The target was a ferritin-like domain-containing protein from Planctomycetaceae.

Target sequence: MGLFSSLEFNSLEELFIHQLQDLYDAEHRLTEALPKMTEAAHSPGLKQAFEHHLEETKKQVNRLERVFEQIDQKPKRTTCEAMKGLLEEGEEIISARGCEDVRDAALIAAAQRVEHYEMAGYGSARNFAQRLGQHEAARLLQETLDEEGAADKKLTQIAESTVNLQASRS

Starting binder sequence: SYAIQVFLVHHALSKGNLEKAKEGLEQLKYALENDDPSDDVREARKGFPALQDVFDVLQRRAERAQ

Predicted complex (target, then binder):
């Protein structure tokens, strides 16, 4: 069996729908994880960043439902094994013993891996929507992509200005 | 196209198919090392380390579970 036959895709529309279902599952899982990450974070700036991103992620779940509506599809989750694994890694960091500054640095890294996974996913979905002529869906997906990029940049700023410097000195 | 190659890596990761994800990352890495700069190439080059990092975490977790 070739690579495409194992994916069982027959059209660009099927690729697009599967991508949306993956993202929908990923966002739901992230909504559940962010409160735990907030509680575990030590730096107030990091707590605030996670709280803000929780509110963004809730809106992004609703925005995906609007995307499904644009393409006449019922919102549906398909298990995102990547997001499960990334968030399980985050749970291990939350439970780890050690210096709070080092744990904050590890939480930032885990959160940025999540953002990068989502940026790749939303970028692909936006590209598929554009190729399918689904311009409103593409606009909605671009909005979320921009938010994920901004969240990633915010985490980098926090890491470079306070948390990672404090961790390296511990 | 680079968009399709990125999608194939992302999709393999989403399904937990780390063997296919590894193959896709190797193919994408080779293509990016040999192509001239363009907007598509620059974007894929910026995203490639991130996808590799996601794969590395998931691979380590899969190995521990064995």
């Amino acid at each position: 069996m070739g690579l495409f036959s194992s994916l069982e895709f027959n059209s660009l529309e099927e690729l697009f729908i599967h991508q949306l279902q993956d993202l929908y599952d990923a966002e739901h899982r992230l909504t559940e994880a962010l409160p735990k990450m907030t509680e575990a974070a030590h730096s107030p700036g990091l707590k605030q960043a996670f709280e803000h991103h929780l509110e963004e992620t809730k809106k992004q779940v609703n925005r995906l439902e609007r995307v499904f509506e644009q393409i006449d599809q019922k919102p549906k989750r398909t298990t995102c094994e990547a997001m499960k694994g990334l968030l399980e890694e985050g749970e291990e960091i939350i439970s780890a013993r050690g210096c709070e500054d080092v744990r904050d640095a590890a939480l930032i890294a885990a959160a940025q891996r999540v953002e990068h996974y989502e940026m790749a996913g939303y970028g692909s979905a936006r590209n598929f929507a554009q190729r399918l002529g689904q311009h409103e869906a593409a606009r909605l997906l671009q909005e979320t992509l921009d938010e994920e990029g901004a969240a990633d940049k915010k985490l980098t700023q926090i890491a470079e200005s306070t948390v990672n410097l404090q961790a390296s000195r511990s | 196209s680079y968009a399709i190659q990125v999608f194939l890596v992302h999709h393999a990761l989403s399904k937990g198919n780390l063997e296919k994800a590894k193959e896709g990352l190797e193919q994408l890495k080779y293509a990016l090392e040999n192509d001239d700069p363009s907007d598509d190439v620059r974007e894929a080059r910026k995203g490639f380390p991130a996808l590799q990092d996601v794969f590395d975490v998931l691979q380590r977790r899969a190995e521990r579970a064995q």

All structures and binding outcomes described here are computational predictions, and none was measured.

## Variant 1: L13R + R61Q

The binder mutations L13R + R61Q brought a large predicted loss against the starting design, the first incumbent. Binder L13 had shared a backbone hydrogen bond with target A82, while R61 had hydrogen-bonded to the target's G85 backbone and formed salt bridges with E88, E89 and E92. The variant could not be placed reliably on the target. Removing a positive charge from that acidic patch was a plausible cause, though L13R may have contributed.

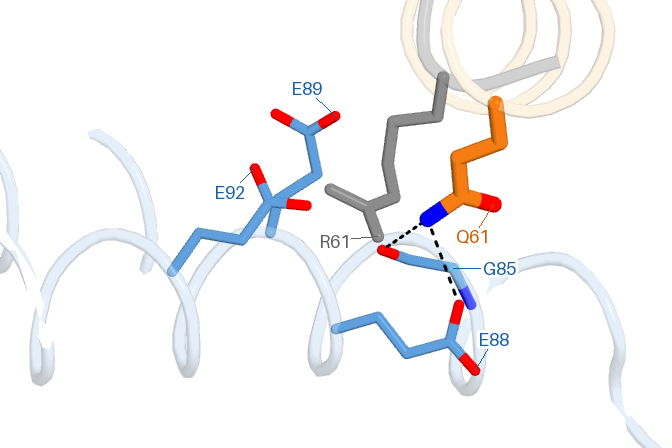
R61Q near target G85, E88, E89 and E92, with the old side chain gray, the new one orange and target residues blue. Only one of the repeated predictions is pictured each time, with dashes for its possible hydrogen bonds; the text counts only contacts that most of the models share.

## Variant 2: V54I

V54I was a better predicted binder and became the incumbent. In the binder's third helix, valine had rested against target L86 and Y117. Isoleucine kept those contacts and also reached R113 and H116. Its extra carbon probably filled the site more completely while preserving valine's branched, nonpolar character.

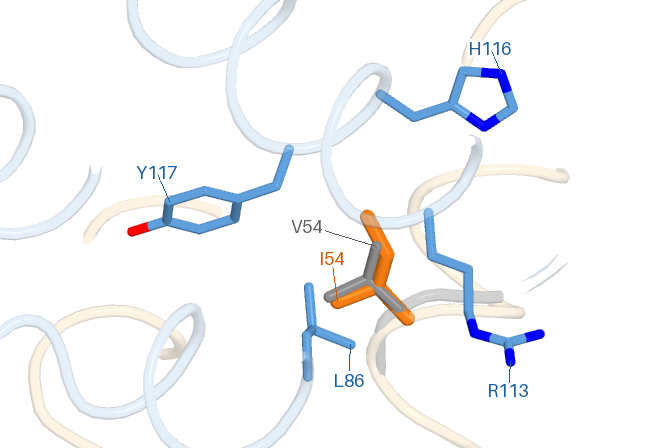
V54I among target L86, R113, H116 and Y117.

## Variant 3: P49F + I54V

P49F + I54V scored about level with the incumbent, which was retained. Neither residue at binder position 49 engaged the target, and valine at 54 gave up target R113 and H116. Contacts gained elsewhere, including a salt bridge from binder E43 to target R126, may have offset the smaller side chain.

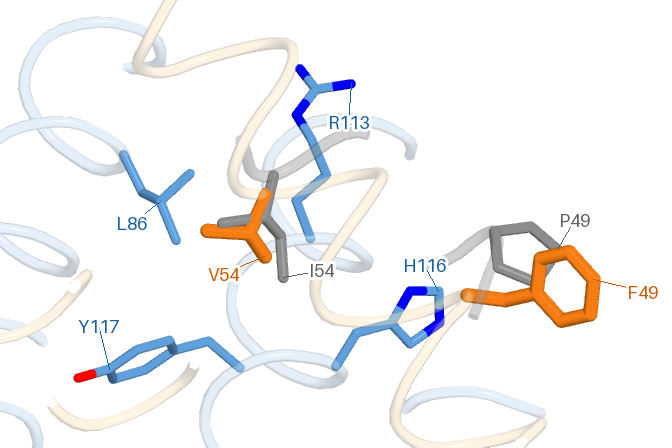
I54V and P49F, with target L86, R113, H116 and Y117.

## Variant 4: K15R + L51I

K15R + L51I left predicted binding essentially unchanged and was not kept. Binder K15 had only grazed target T78 and E81, whereas arginine lay against H18, formed a salt bridge with D22 and hydrogen-bonded to T78 and the T79 backbone. Binder position 51 lost its faint contact with target A120. The richer polar network brought no net benefit, perhaps because exposed polar groups already interact well with water.

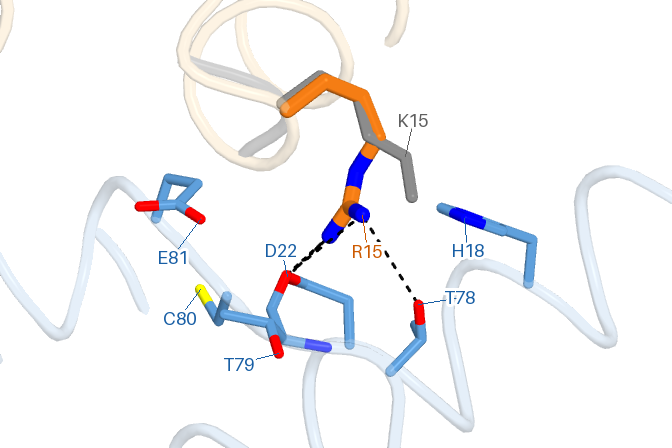
K15R beside target H18, D22, T78 and T79.

## Variant 5: L8V + S14R

L8V + S14R was predicted to bind much more weakly than the incumbent. Binder position 8 had no persistent contact in either model. Arginine at 14 preserved serine's backbone hydrogen bond with target E81 and added contacts with H18, Q19 and D22, but binder F7 lost target Q19. The bulky arginine may have disturbed the seating of the first helix, although its effect was not separated from that of L8V.

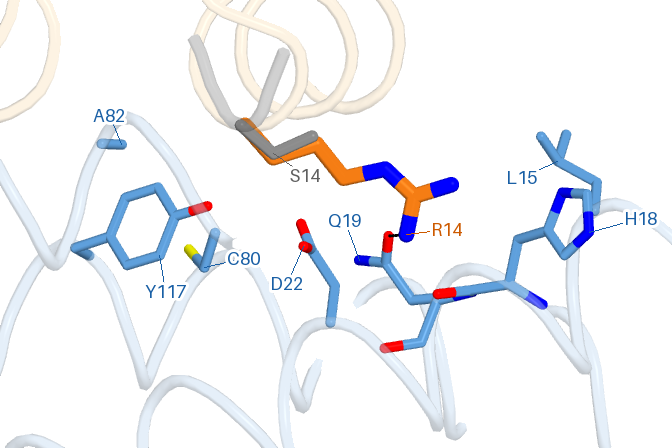
S14R near target H18, Q19 and D22.

## Variant 6: I54S

I54S scored far below the incumbent. Isoleucine had nestled among target L86, R113, H116 and Y117, but serine only brushed the site. Binder D53 also lost its salt bridge to target R113, and binder L58 lost target L86. Despite some gains elsewhere, this single mutation suggested that a small polar side chain could not replace nonpolar bulk here.

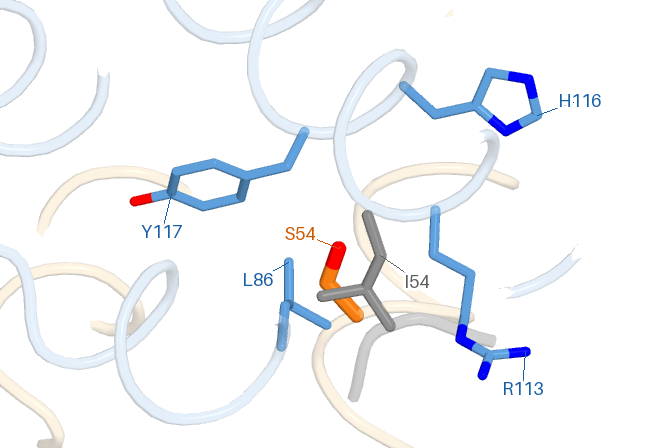
I54S with target L86, R113, H116 and Y117.

## Variant 7: L13I + K15L

L13I + K15L was a poorer predicted binder than the incumbent. At binder position 13, the backbone hydrogen bond with target A82 gave way to simple packing. At 15, leucine skimmed target H18 and E81, much as lysine had skimmed T78 and E81. Either the lost hydrogen bond or the loss of positive charge near E81 could have been responsible.

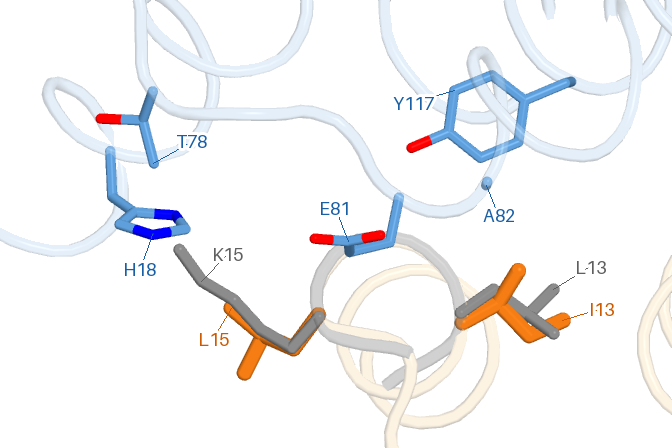
L13I and K15L near target H18, T78, E81 and A82.

## Variant 8: V6T

V6T made no appreciable difference to predicted binding, so the incumbent stood. Binder V6 had made marginal contact with target A120, and threonine made no lasting contact. With so little at stake, exchanging a methyl group for a hydroxyl of similar size apparently cost little.

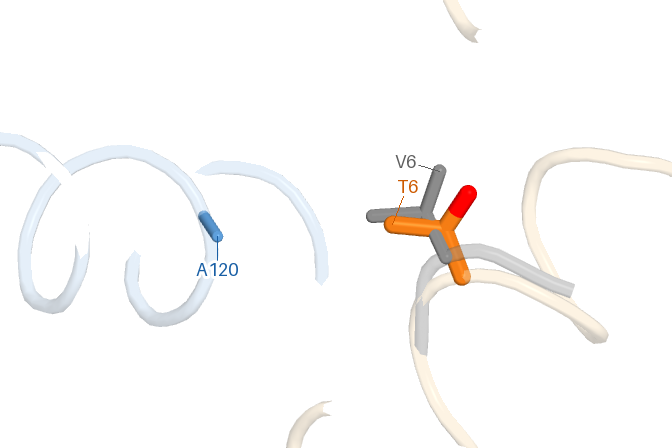
V6T beside target A120.

## Variant 9: H10T + G47N

H10T + G47N produced a predicted gain and became the incumbent, with I54 carried forward. Binder H10 had hydrogen-bonded to target Q19 and the backbone of Y117 and G121, while threonine simply leaned on Y117. Asparagine at binder position 47 reached target A120, which glycine had not.

The binder's N-terminus also gained contacts, with S1 hydrogen-bonding to target R131 and A3 engaging target S124 and N127. A smaller residue at 10 may have let the first helix settle differently, but the credit could not be divided between the mutations.

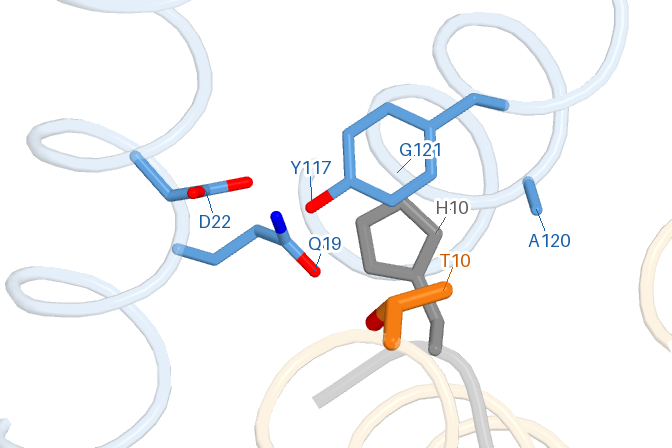
H10T near target Q19, Y117, A120 and G121.

## Variant 10: T10H + I54V

T10H + I54V scored below the new incumbent. Histidine recovered its hydrogen bonds, but binder A3 lost target S124 and N127. Valine again fell short of target R113 and H116, and binder D53 lost its salt bridge. The variant was the starting design with G47N alone, so N47 was not enough to sustain the predicted gains.

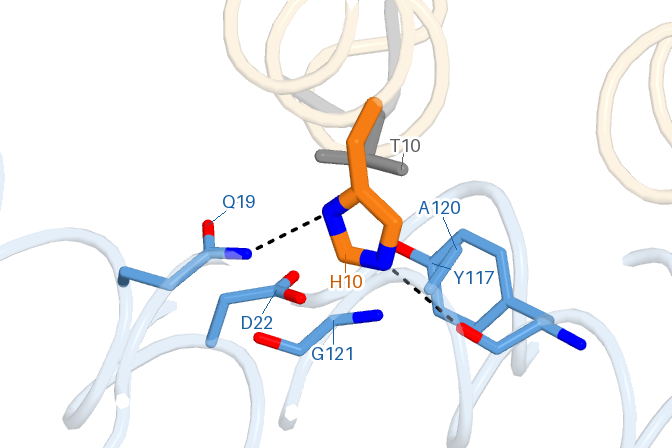
T10H near target Q19, Y117, A120 and G121.

## Variant 11: K46F

K46F was predicted to bind about as well as the incumbent and was set aside. Binder K46 had made no sustained contact, whereas phenylalanine lay against target H116 and M119. These nonpolar contacts looked reasonable, and the model did not show why they brought no advantage.

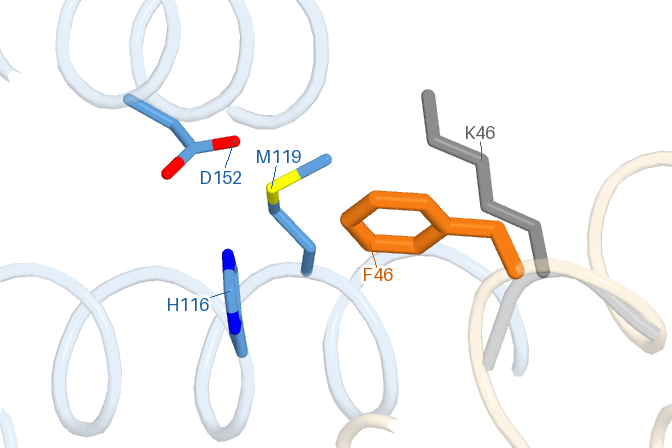
K46F beside target H116 and M119.

## Variant 12: F7V + G16R

A large predicted loss followed F7V + G16R. The ring of binder F7 had touched target F9, L15, Q19 and F128; valine lost F9 and picked up S124. In the binder's loop, R16 formed a salt bridge and a hydrogen bond with target E81, which glycine had scarcely reached. Binder T10 also lost target Y117. Removing the ring from a largely hydrophobic patch, or replacing a flexible loop glycine, may have outweighed the new charge pair.

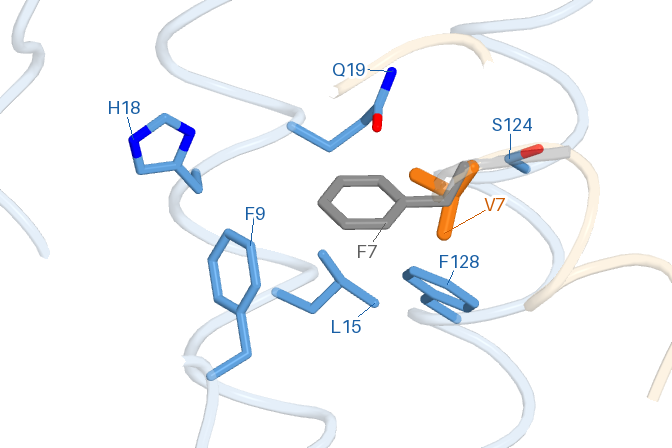
F7V among target F9, L15, Q19, S124 and F128.

## Variant 13: F7I + D40F

F7I + D40F was also a much poorer predicted binder. Isoleucine at binder position 7 met only target S124 and F128, while F40 pressed more firmly on target N127 than aspartate had. Binder S1 and A3 lost their contacts. Together with variant 12, this suggested that branched aliphatic residues were poor substitutes for F7, though neither was tested alone.

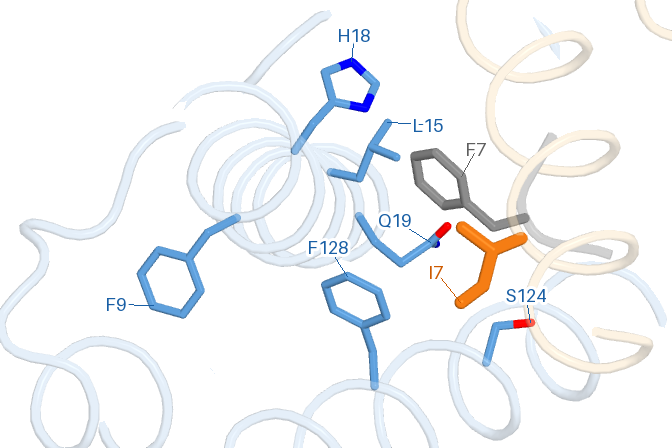
F7I with target F9, L15, Q19, S124 and F128.

## Variant 14: V6E + V57F

V6E + V57F fell far below the incumbent in predicted binding. Binder position 6 traded packing against target A120 for a glancing contact with S124. Phenylalanine at 57 kept valine's contacts with target E89 and R113 and added L86, but binder S1, A3 and I4 all lost interactions. A charge at 6 or excess bulk at 57 might have shifted the binder.

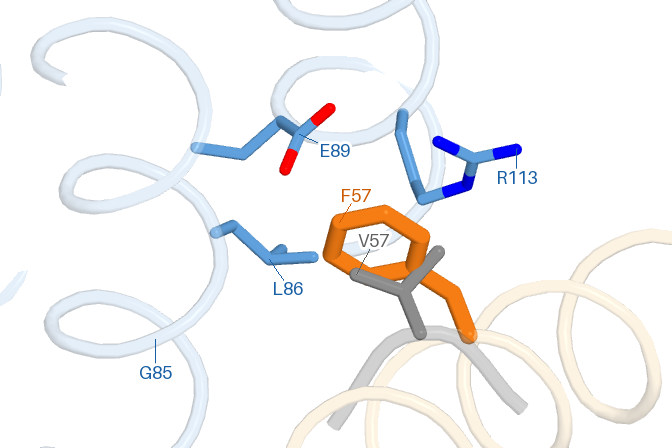
V57F near target L86, E89 and R113.

## Variant 15: V57L

V57L was neutral in the prediction and was not adopted. Like valine, leucine lay against target E89 and R113. Binder L58 lost target L86, and binder R60 came near the like-charged target R113, without an evident net penalty. Position 57 thus appeared to tolerate a modest increase in aliphatic size.

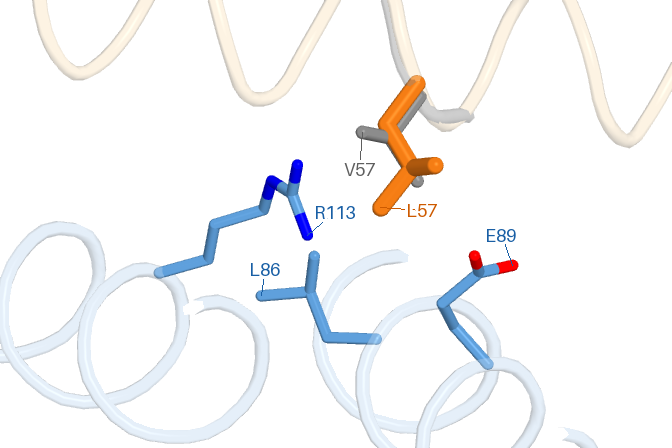
V57L near target L86, E89 and R113.

## Variant 16: S14D + R64N

S14D + R64N was predicted to bind far more weakly, and its placement on the target was uncertain. Binder S14 had shared a backbone hydrogen bond with target E81, and R64 had formed salt bridges with target E89 and E92. Both mutations made the binder more negative near acidic target residues, so poorer charge complementarity was a plausible explanation.

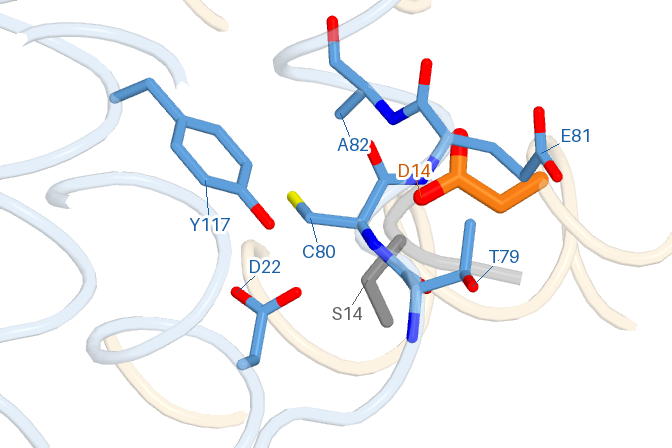
S14D laid onto the earlier design's pose, near target D22, E81 and A82.

## Variant 17: K20L

Predicted binding held steady with K20L, and the incumbent remained. In the binder's second helix, lysine had no regular partner, while leucine reached target L3. Binder S1 lost its hydrogen bond to target R131. A hydrophobic contact so near the target's possibly mobile N-terminus may have been worth little.

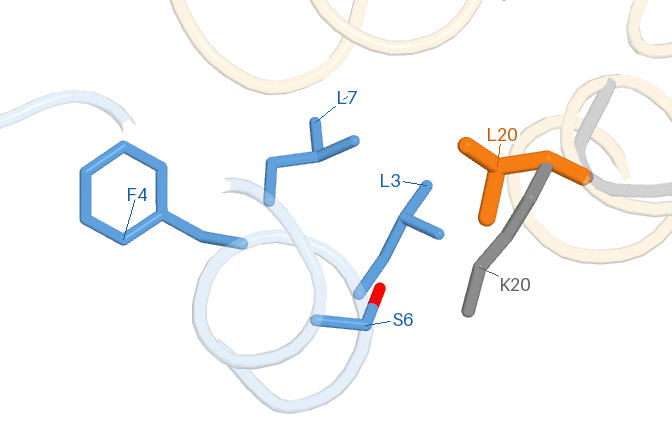
K20L near target L3, F4 and L7.

## Variant 18: A12I + R61Y

A12I + R61Y gave a large predicted loss. Isoleucine at binder position 12 lightly touched target F4 and L7, where alanine had made no stable contact. Tyrosine at 61 still lay against target E88 but lost arginine's salt bridges and its hydrogen bond to G85. Binder A3 and I4 lost contacts too. As in variant 1, the result pointed to a need for positive charge at 61, without isolating it.

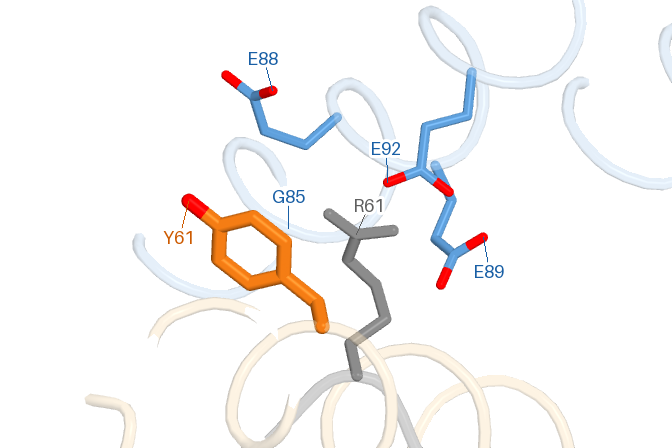
R61Y facing target G85, E88, E89 and E92.

## Variant 19: T10S + K46F

T10S + K46F scored on a par with the incumbent and did not replace it. Binder T10 had rested on target Y117, whereas serine made only light contact with Q19, Y117 and A120. Binder F46 again met target H116 and M119. Since K46F alone had been neutral, serine appeared to be an acceptable substitute at 10.

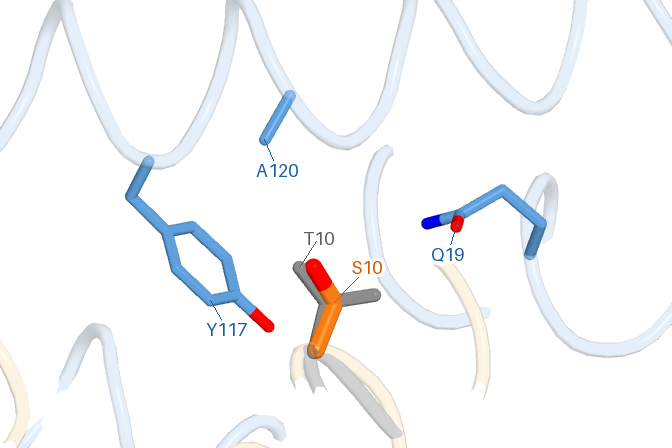
T10S near target Q19, Y117 and A120.

## The final design

The best design was variant 9, which carried H10T + G47N + V54I. It was predicted to bind more tightly than the starting design, and its interface was modelled with confidence.

Final binder sequence: SYAIQVFLVTHALSKGNLEKAKEGLEQLKYALENDDPSDDVREARKNFPALQDIFDVLQRRAERAQ

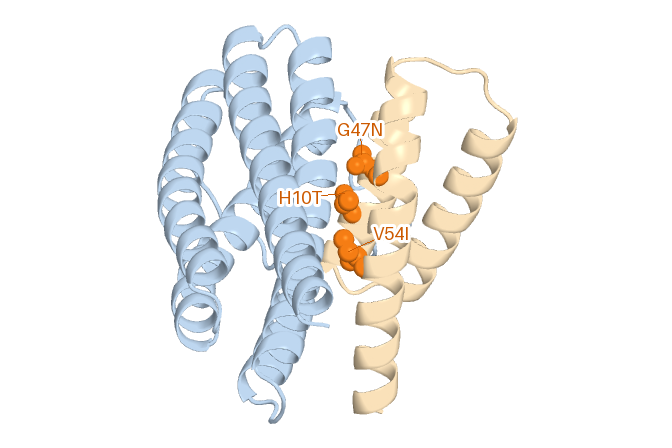
The whole final complex, with the target pale blue, the binder pale orange and the side chains that differ from the start as orange spheres.

The predictions favored nonpolar bulk at binder position 54, facing target L86, R113, H116 and Y117. This was the best isolated preference: isoleucine improved on valine in a direct comparison, and serine was far poorer. Nearby, position 57 accepted valine or leucine.

In the binder's first helix, the predictions favored an aromatic F7 against target F9, L15 and F128, and a small threonine or serine at 10, paired with N47. They also favored retaining L13 and S14, whose backbones hydrogen-bonded to target A82 and E81, and the positive charges of R61 and R64 opposite the target's acidic E88, E89 and E92. These preferences rested on combined mutations and were less certain.

New contacts from binder positions 15, 20 and 46 brought no predicted gain. The changes to avoid, on these predictions, were a small polar residue at 54 and, more tentatively, loss of the ring at 7, a bulky or acidic residue at 14, and removal of the arginines facing the target's acidic patch.